The target is an ABM domain-containing protein.

Target sequence: MSRFAPHLAPPYHAVIFTSLRRDGAPEDGYDAMAEEMAQRAARQPGYLGHESSRDADGFGITVSYWRDAEAVSGWKQEARHLLAQRLGRDRWYHHYVLRVACVERAYDGPEGR

Starting binder sequence: SGLREELRRLERYLERNLRNSKNAYESVKEVKERFKEQFRSGKVRRDAAEDLIRALEEDLEEILREKAELRRRLREVRAQ

Modelled complex:
Amino acid sequence: MSRFAPHLAPPYHAVIFTSLRRDGAPEDGYDAMAEEMAQRAARQPGYLGHESSRDADGFGITVSYWRDAEAVSGWKQEARHLLAQRLGRDRWYHHYVLRVACVERAYDGPEGR
Amino acid sequence: SGLREELRRLERYLERNLRNSKNAYESVKEVKERFKEQFRSGKVRRDAAEDLIRALEEDLEEILREKAELRRRLREVRAQ
């Protein structure tokens, strides 16, 4: 229900997908692929959660969280094929960037420092 | 000693990548079948479904080539 990933004790990994979405119709396949990606990520070993947002101009960020580097490697390889396939790049996105990071520290707010 | 440890590290790396490649193959295959179903149900327009399915089929062929190369490299490492 929450838009936030569960509280996670560092260290953990993050896969960050930042994209600019093309203007598209509901039947262009994007929503179907996005739903499939979310379901598959949640079933992957080491998945810890995700957070996602996209603004009205089509700029979006999805961050998924993973227990360790091995989990990230497996998901990144699968996601690359599903997200970066040639047609998806030409039809769904103007541009996208995939980043992998290790999260060393995390703090909740608004009471956090 | 040192060379043997490097060969064991390489073997584990290749085994991990082969496992990931096998998992990716199955995932892409399942996604392809899901889009065929969505086309039949009308959720995805014909031209988008055809283009996407063709792209996924090309991805499957690429993954098969990657798997074959990883298997070949793994056999070579294990023979040393």
């Amino acid at each position: 229900m929450s838009r936030f990933a569960p509280h996670l004790a560092p260290p953990y990994h993050a896969v960050i997908f930042t994209s600019l979405r093309r203007d598209g119709a509901p039947e262009d396949g994007y929503d179907a692929m996005a739903e499939e990606m979310a379901q598959r990520a949640a079933r992957q070993p080491g998945y810890l959660g995700h957070e996602s947002s996209r603004d009205a101009d089509g700029f979006g960020i999805t961050v998924s969280y993973w227990r360790d580097a091995e989990a990230v490697s497996g998901w990144k390889q699968e996601a690359r094929h599903l997200l970066a396939q040639r047609l998806g790049r030409d039809r769904w996105y103007h541009h996208y960037v995939l980043r992998v990071a290790c999260v060393e520290r995390a703090y909740d707010g608004p009471e956090g420092r | 000693s040192g060379l043997r440890e490097e060969l064991r590290r390489l073997e584990r790396y290749l085994e991990r990548n082969l496992r990931n490649s096998k998992n990716a193959y199955e995932s892409v295959k399942e996604v392809k079948e899901r889009f065929k179903e969505q086309f039949r149900s009308g959720k995805v327009r014909r031209d988008a479904a055809e283009d996407l399915i063709r792209a996924l089929e090309e991805d499957l062929e690429e993954i098969l080539r990657e798997k074959a190369e990883l298997r070949r490299r793994l056999r070579e490492v294990r023979a040393q």

Every binding outcome here is judged from the interface of a predicted structure, so structures and outcomes alike are computed, not measured.

Round 1 makes Ser27Gln + Asp47Glu in the binder. Ser27, in helix 1, lies against target Glu78 and hydrogen-bonds to it, while Asp47, in helix 2, only grazes target Arg91. Predicted binding is weaker, and the starting design remains the running best. The variant cannot be placed on the target with confidence. The longer glutamine may fail to reproduce serine's short-reach hydrogen bond, but either substitution could be responsible.

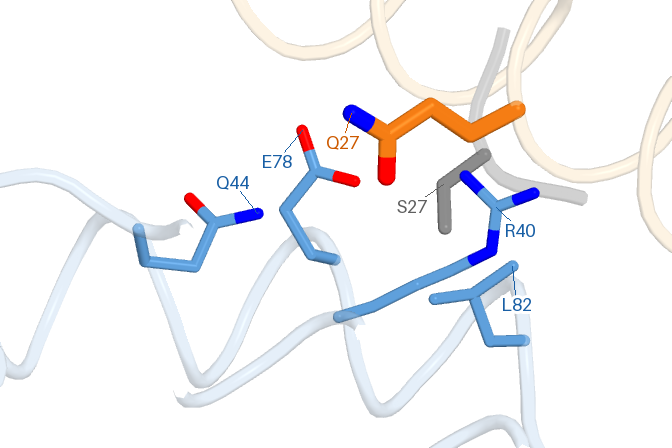
Binder Ser27Gln is shown near target Arg40, Glu78 and Leu82, with the old side chain gray, the new one orange and target residues blue. The close-ups each come from a single predicted structure, whose polar contacts are dashed; only those that persist from model to model count as bonds in the text.

Round 2 tries Ser21Asp + Val31Ser, both in helix 1. Ser21 hardly reaches target Gln77, whereas Val31 nestles among target Met33, Glu36, Arg40 and Leu82. The pair weakens predicted binding and is dropped. No reliable binding arrangement emerges, plausibly because a small, polar serine cannot cover the methionine and leucine as valine does.

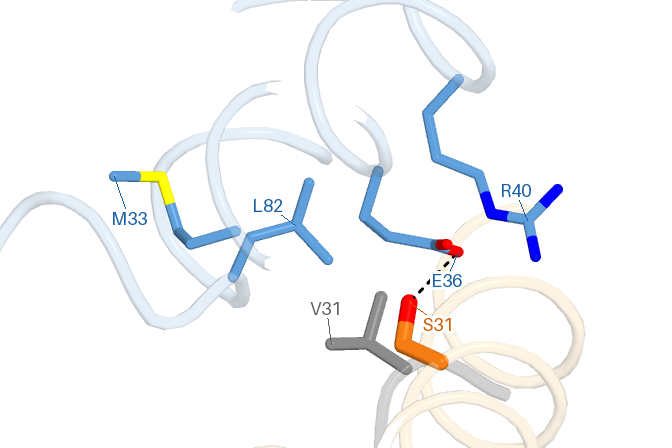
Binder Val31Ser is shown among target Met33, Glu36, Arg40 and Leu82.

In round 3, Glu30Trp + Val44Arg replaces a helix 1 glutamate that forms a salt bridge with target Arg40 and a valine in the connecting loop that rests on target Gly29. Binding is predicted to be weaker, so the running best stands. The variant's position is uncertain. Tryptophan cannot supply the negative charge, and arginine may fit poorly where a compact side chain meets the target's backbone.

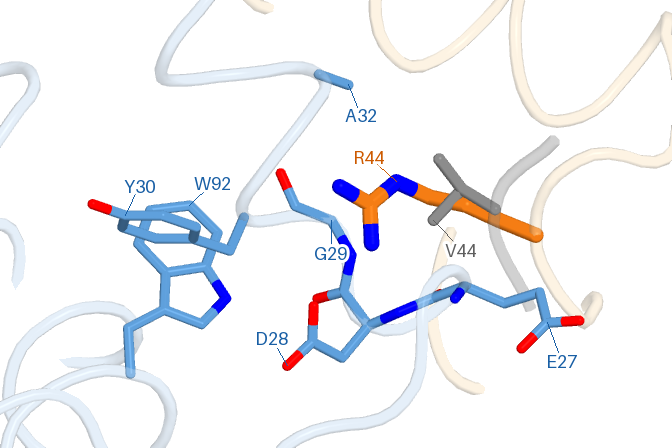
Binder Val44Arg, overlaid on the running best's pose, is shown near target Glu27, Asp28 and Gly29.

Round 4 pairs Glu30Arg + Leu56Val, changing the partner of target Arg40 and a helix 2 leucine that brushes target Leu82 and Gln85. The result is weaker predicted binding, and neither is kept. The model gives no dependable contacts. Repulsion between binder Arg30 and target Arg40 is a reasonable explanation, although shortening Leu56 may also matter.

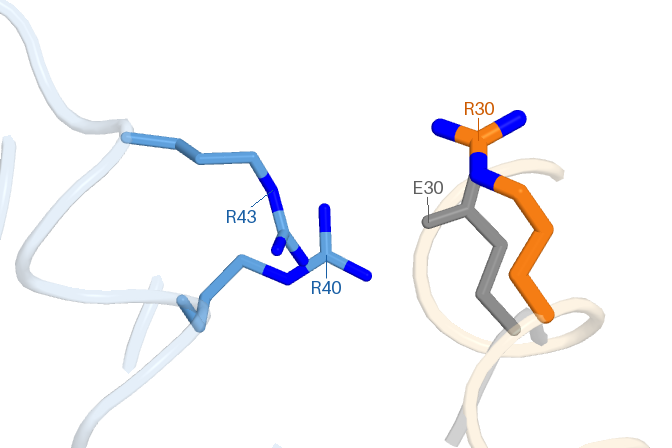
Binder Glu30Arg is shown with target Arg40 and Arg43.

Round 5 makes the single substitution Leu52Ile in helix 2, where leucine contacts target Met33, Leu87 and Trp92. Predicted binding is far stronger, and this variant becomes the running best. Ile52 retains target Leu87 and Trp92 and meets Gly29 instead of Met33. Nearby, binder Asp51 gains a salt bridge with target Arg86, and binder Ala55 settles against target Leu87. Isoleucine is the same size as leucine but branches closer to the backbone, so the gain probably comes from shape, which may let helix 2 seat better on this hydrophobic patch.

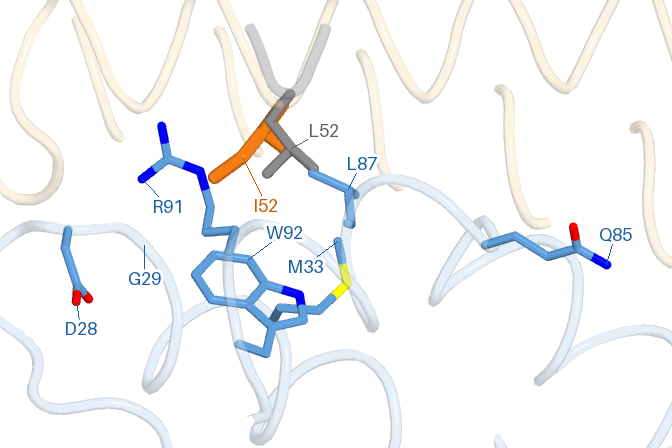
Binder Leu52Ile is shown with target Gly29, Met33, Leu87 and Trp92.

Round 6 introduces Asp51Glu + Leu56Glu in helix 2. Asp51 bridges target Arg86 and Arg91, and Leu56 lightly touches target Met33, His81 and Leu82. With far weaker predicted binding, the variant is set aside. Glu51 keeps the bridge to target Arg91 and touches Leu87, but loses Arg86, while Glu56 meets target Leu83. Binder Ile52 leaves target Gly29, although binder Asn20 gains a hydrogen bond to target Gln77. The lost salt bridge and a new charge in largely nonpolar surroundings are both likely costs.

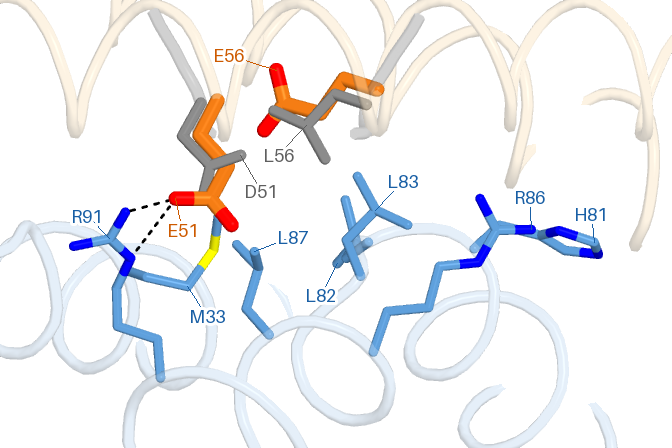
Binder Asp51Glu + Leu56Glu is shown with target Met33, Leu82, Leu83, Arg86 and Arg91.

Round 7 tests Arg45Val + Glu62Gln. In the binder's loop, Arg45 makes a main-chain hydrogen bond with the main chain of target Glu27, and in helix 2 Glu62 forms a salt bridge with target Arg80. Predicted binding is essentially unchanged, and the running best is retained. Val45 preserves the hydrogen bond, which needs no side-chain atoms. Gln62 loses the bridge and merely skims target His81, suggesting that this charge pair is dispensable.

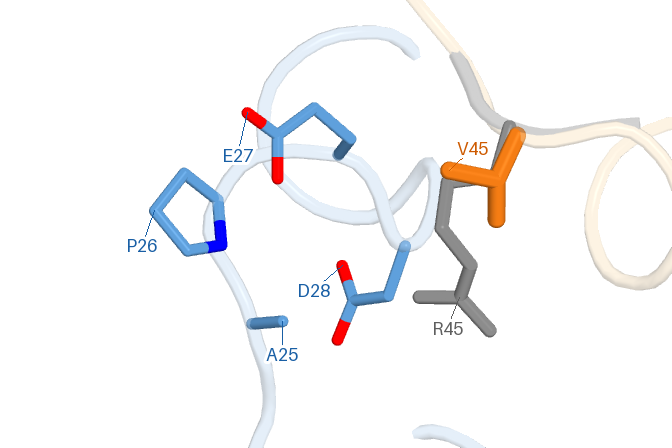
Binder Arg45Val is shown beside target Ala25, Pro26, Glu27 and Asp28.

In round 8, Ser27Trp replaces a serine that, in the running best, hydrogen-bonds to target Arg40 and Glu78. Predicted binding stays about level, so serine remains. Trp27 spreads across target Met37, Arg40, Glu78 and Leu82, and binder Ala24 and Asp59 gain contacts with target His81 and Leu82, respectively. However, target Arg40 loses its salt bridge to binder Glu30 and its contact with binder Val31, and binder Arg16 leaves target Glu70. A large ring apparently fits here, with gains and losses roughly cancelling.

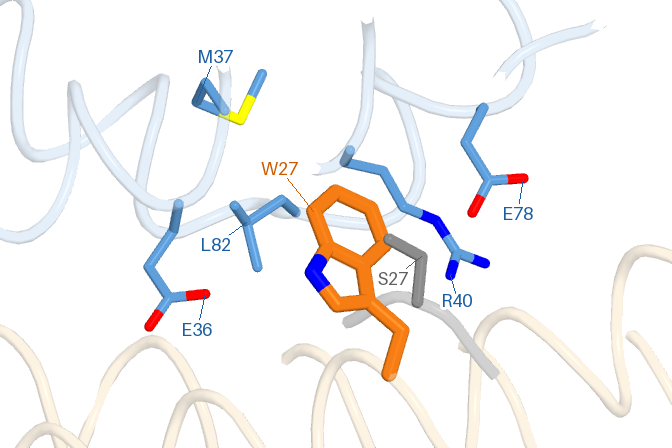
Binder Ser27Trp is shown with target Met37, Arg40, Glu78 and Leu82.

Round 9 makes Val31Asn alone, at a valine that sits against target Met33, Arg40 and Leu82. Predicted binding is far weaker, and valine stays. The model finds no trustworthy placement for the variant. Because asparagine is close to valine in size, the likely problem is a polar amide in place of a branched hydrocarbon on a partly hydrophobic surface.

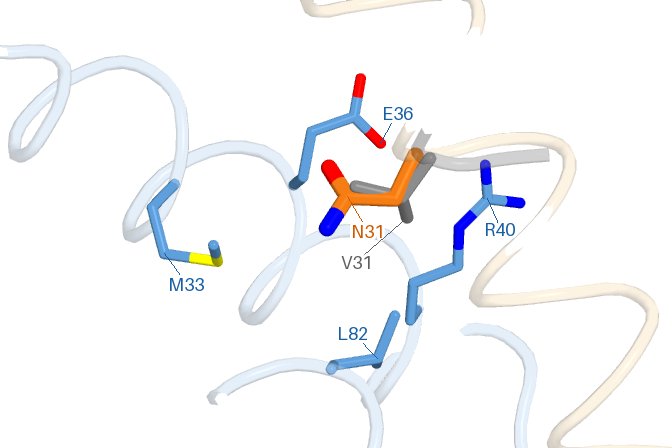
Binder Val31Asn is shown among target Met33, Glu36, Arg40 and Leu82.

Round 10 combines Val31Tyr + Gly42Asn, changing the same valine and a loop glycine at the edge of target Glu27. This pair is predicted to bind far more weakly and is discarded. Its contacts cannot be read reliably. Tyrosine may be too bulky for valine's niche, and losing glycine may restrict the loop, but the two effects cannot be separated.

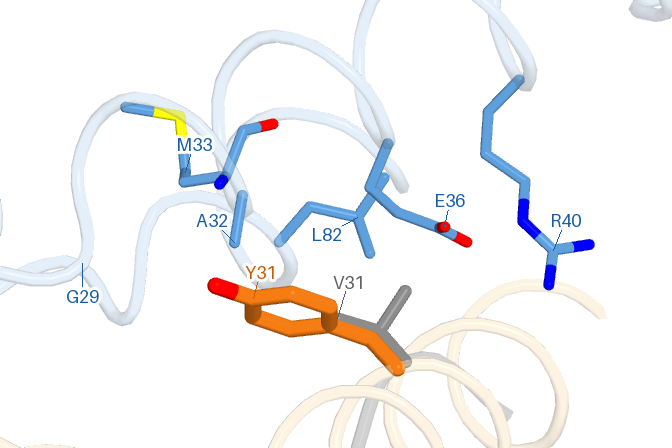
Binder Val31Tyr is shown with target Ala32, Met33, Glu36, Arg40 and Leu82.

Round 11 brings Arg16Met + Arg54Glu. Arg16 in helix 1 leans on target Glu70, and Arg54 in helix 2 just reaches target Arg86. Stronger predicted binding makes this the running best. Met16 still lies against target Glu70, and Glu54 remains only marginally in touch with target Arg86, so the contacts do not explain the gain. One possibility is that a negative charge at position 54 better suits the arginine-rich target surface nearby.

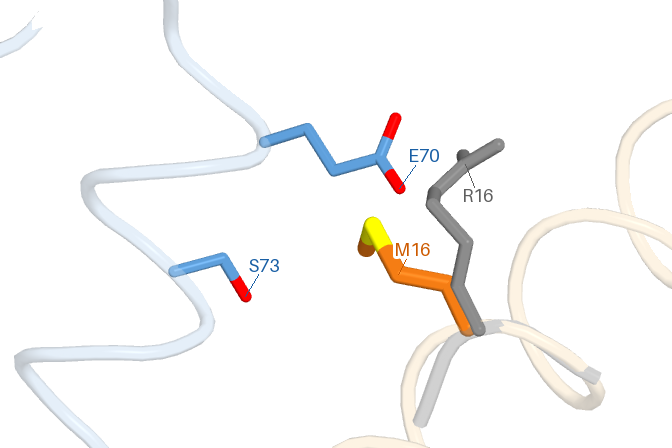
Binder Arg16Met is shown with target Glu70 and Ser73.

Round 12 makes Lys43Arg + Asp59Glu, both of which preserve charge. Lys43 in the loop scarcely contacts target Glu27, and Asp59 in helix 2 rests on target His81. Predicted binding strengthens, and both are carried forward. Arg43 lies on target Ala32 and forms a salt bridge with Glu35. Glu59 hydrogen-bonds to target His81 and contacts both it and Ala84. Extra reach probably helps, although neither substitution can be credited alone.

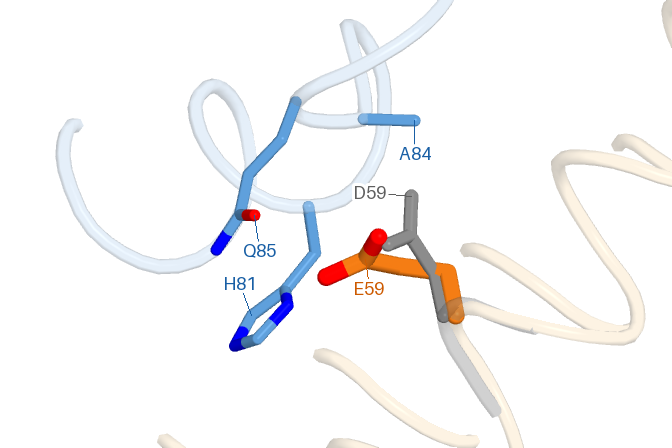
Binder Asp59Glu is shown with target His81, Ala84 and Gln85.

In round 13, Gln38Tyr alters a helix 1 residue that contacts target Ala32. The variant has stronger predicted binding and takes over as the running best. Tyr38 keeps that contact and also lies against target Glu36, forming a hydrogen bond with it. Tyrosine seems to suit this mixed surface because it offers both a broad ring for packing and a hydroxyl for a polar partner.

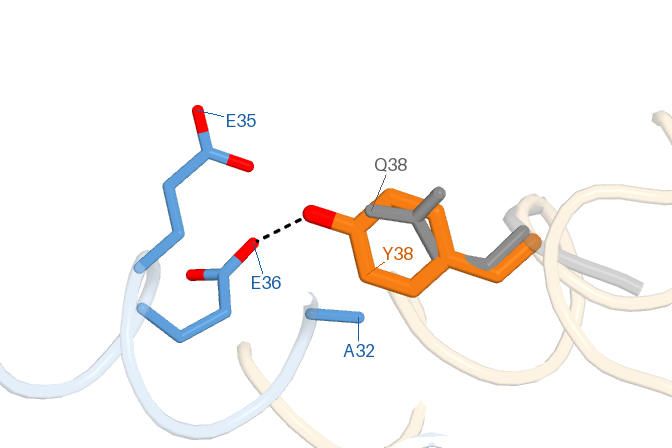
Binder Gln38Tyr is shown with target Ala32, Glu35 and Glu36.

Round 14 tries Phe35Ser + Ala48Val. Phe35 in helix 1 covers target Ala32 and Met33, while Ala48 in helix 2 abuts target Asp28. Predicted binding becomes far weaker, leaving the running best in place. Ser35 makes no lasting contact with the target, and Val48 touches target Asp28 and Arg91. Binder Arg45 loses both its main-chain hydrogen bond to target Glu27 and its contact with Asp28. Removing the ring probably uncovers hydrophobic surface, and the larger valine may push the two loops apart.

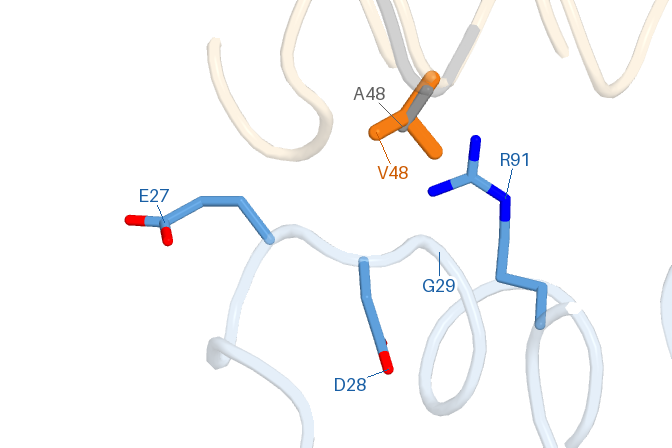
Binder Ala48Val is shown with target Glu27, Asp28, Gly29 and Arg91.

Round 15 places Val28Phe + Arg34Lys in helix 1. Val28 contacts target His81 and Leu82, and Arg34 forms a salt bridge with target Glu36. The prediction is for far weaker binding, so neither is adopted. Phe28 adds a contact with target Glu78, while Lys34 touches target Glu36 without the bridge. Binder Ser27 loses its packing against target Glu78, as does binder Val31 against target Glu36 and Leu82. A contact from binder Ile52 to target Gly29 and a bridge from binder Glu54 to target Arg86 do not compensate. The ring may wedge its neighbours off the target, and the lost bridge may add to the cost.

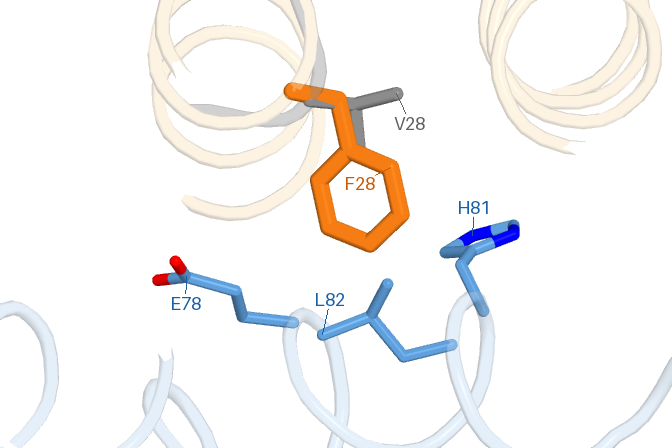
Binder Val28Phe is shown with target Glu78, His81 and Leu82.

Round 16 changes the loop with Gly42Asn + Val44Thr. Gly42 grazes target Glu27, and Val44 sits on target Gly29. Predicted binding is far weaker, and the running best is unchanged. No dependable model of the complex results. Threonine resembles valine in shape but replaces a methyl with a hydroxyl, so added polarity may be to blame, as may the loss of glycine's backbone freedom.

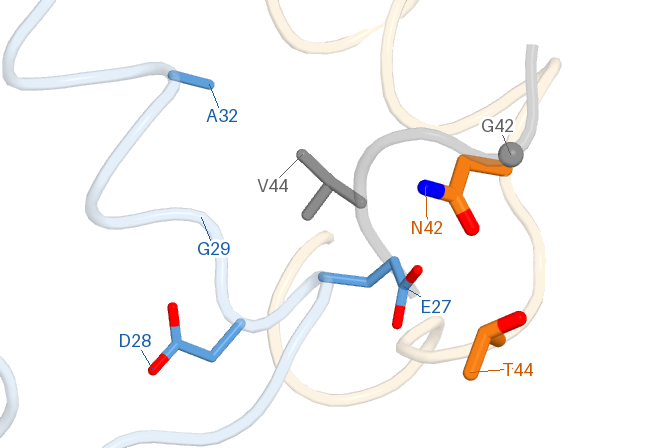
Binder Gly42Asn + Val44Thr, overlaid on the running best's pose, is shown near target Glu27, Asp28, Gly29 and Ala32.

The overall best is the design from round 13, which carries Arg16Met + Gln38Tyr + Lys43Arg + Leu52Ile + Arg54Glu + Asp59Glu. Its interface is modelled with confidence, and its predicted binding is far stronger than that of the start.

Final binder sequence: SGLREELRRLERYLEMNLRNSKNAYESVKEVKERFKEYFRSGRVRRDAAEDIIEALEEELEEILREKAELRRRLREVRAQ

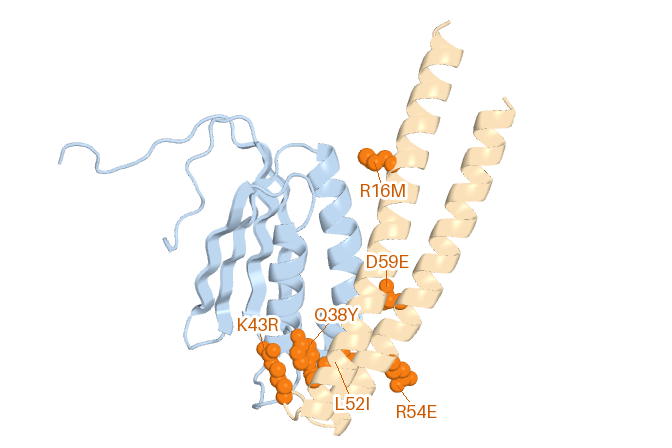
The final complex is shown with the target pale blue, the binder pale orange and the side chains that differ from the start as orange spheres.

Against this target, the predictions favor a closely fitted hydrophobic centre. Binder Val28, Val31 and Phe35 cover the surface around target Ala32, Met33 and Leu82, while binder Ile52 meets target Leu87 and Trp92. The clearest evidence, from single substitutions, supports isoleucine over leucine at position 52, a compact nonpolar residue at 31, and tyrosine at 38 to reach target Glu36.

Around that centre, the favored designs offer complementary polar groups of suitable length: binder Arg34 and Arg43 for target Glu36 and Glu35, binder Glu30 for target Arg40, binder Asp51 and Glu58 for the patch formed by target Arg86 and Arg91, and binder Glu59 for target His81. They also keep Gly42, Val44 and a small Ala48 beside the target's loop. These preferences are less certain, since they rest on paired substitutions or on modelled contacts alone. Binder positions 27, 45 and 62 tolerate at least some change.

The predictions argue against a polar residue at binder position 31 and, with the same caution about pairs, against bulky rings at 28 or 31, loss of the ring at 35, a positive charge at 30, a negative charge at 56, and polar replacements at 42 and 44.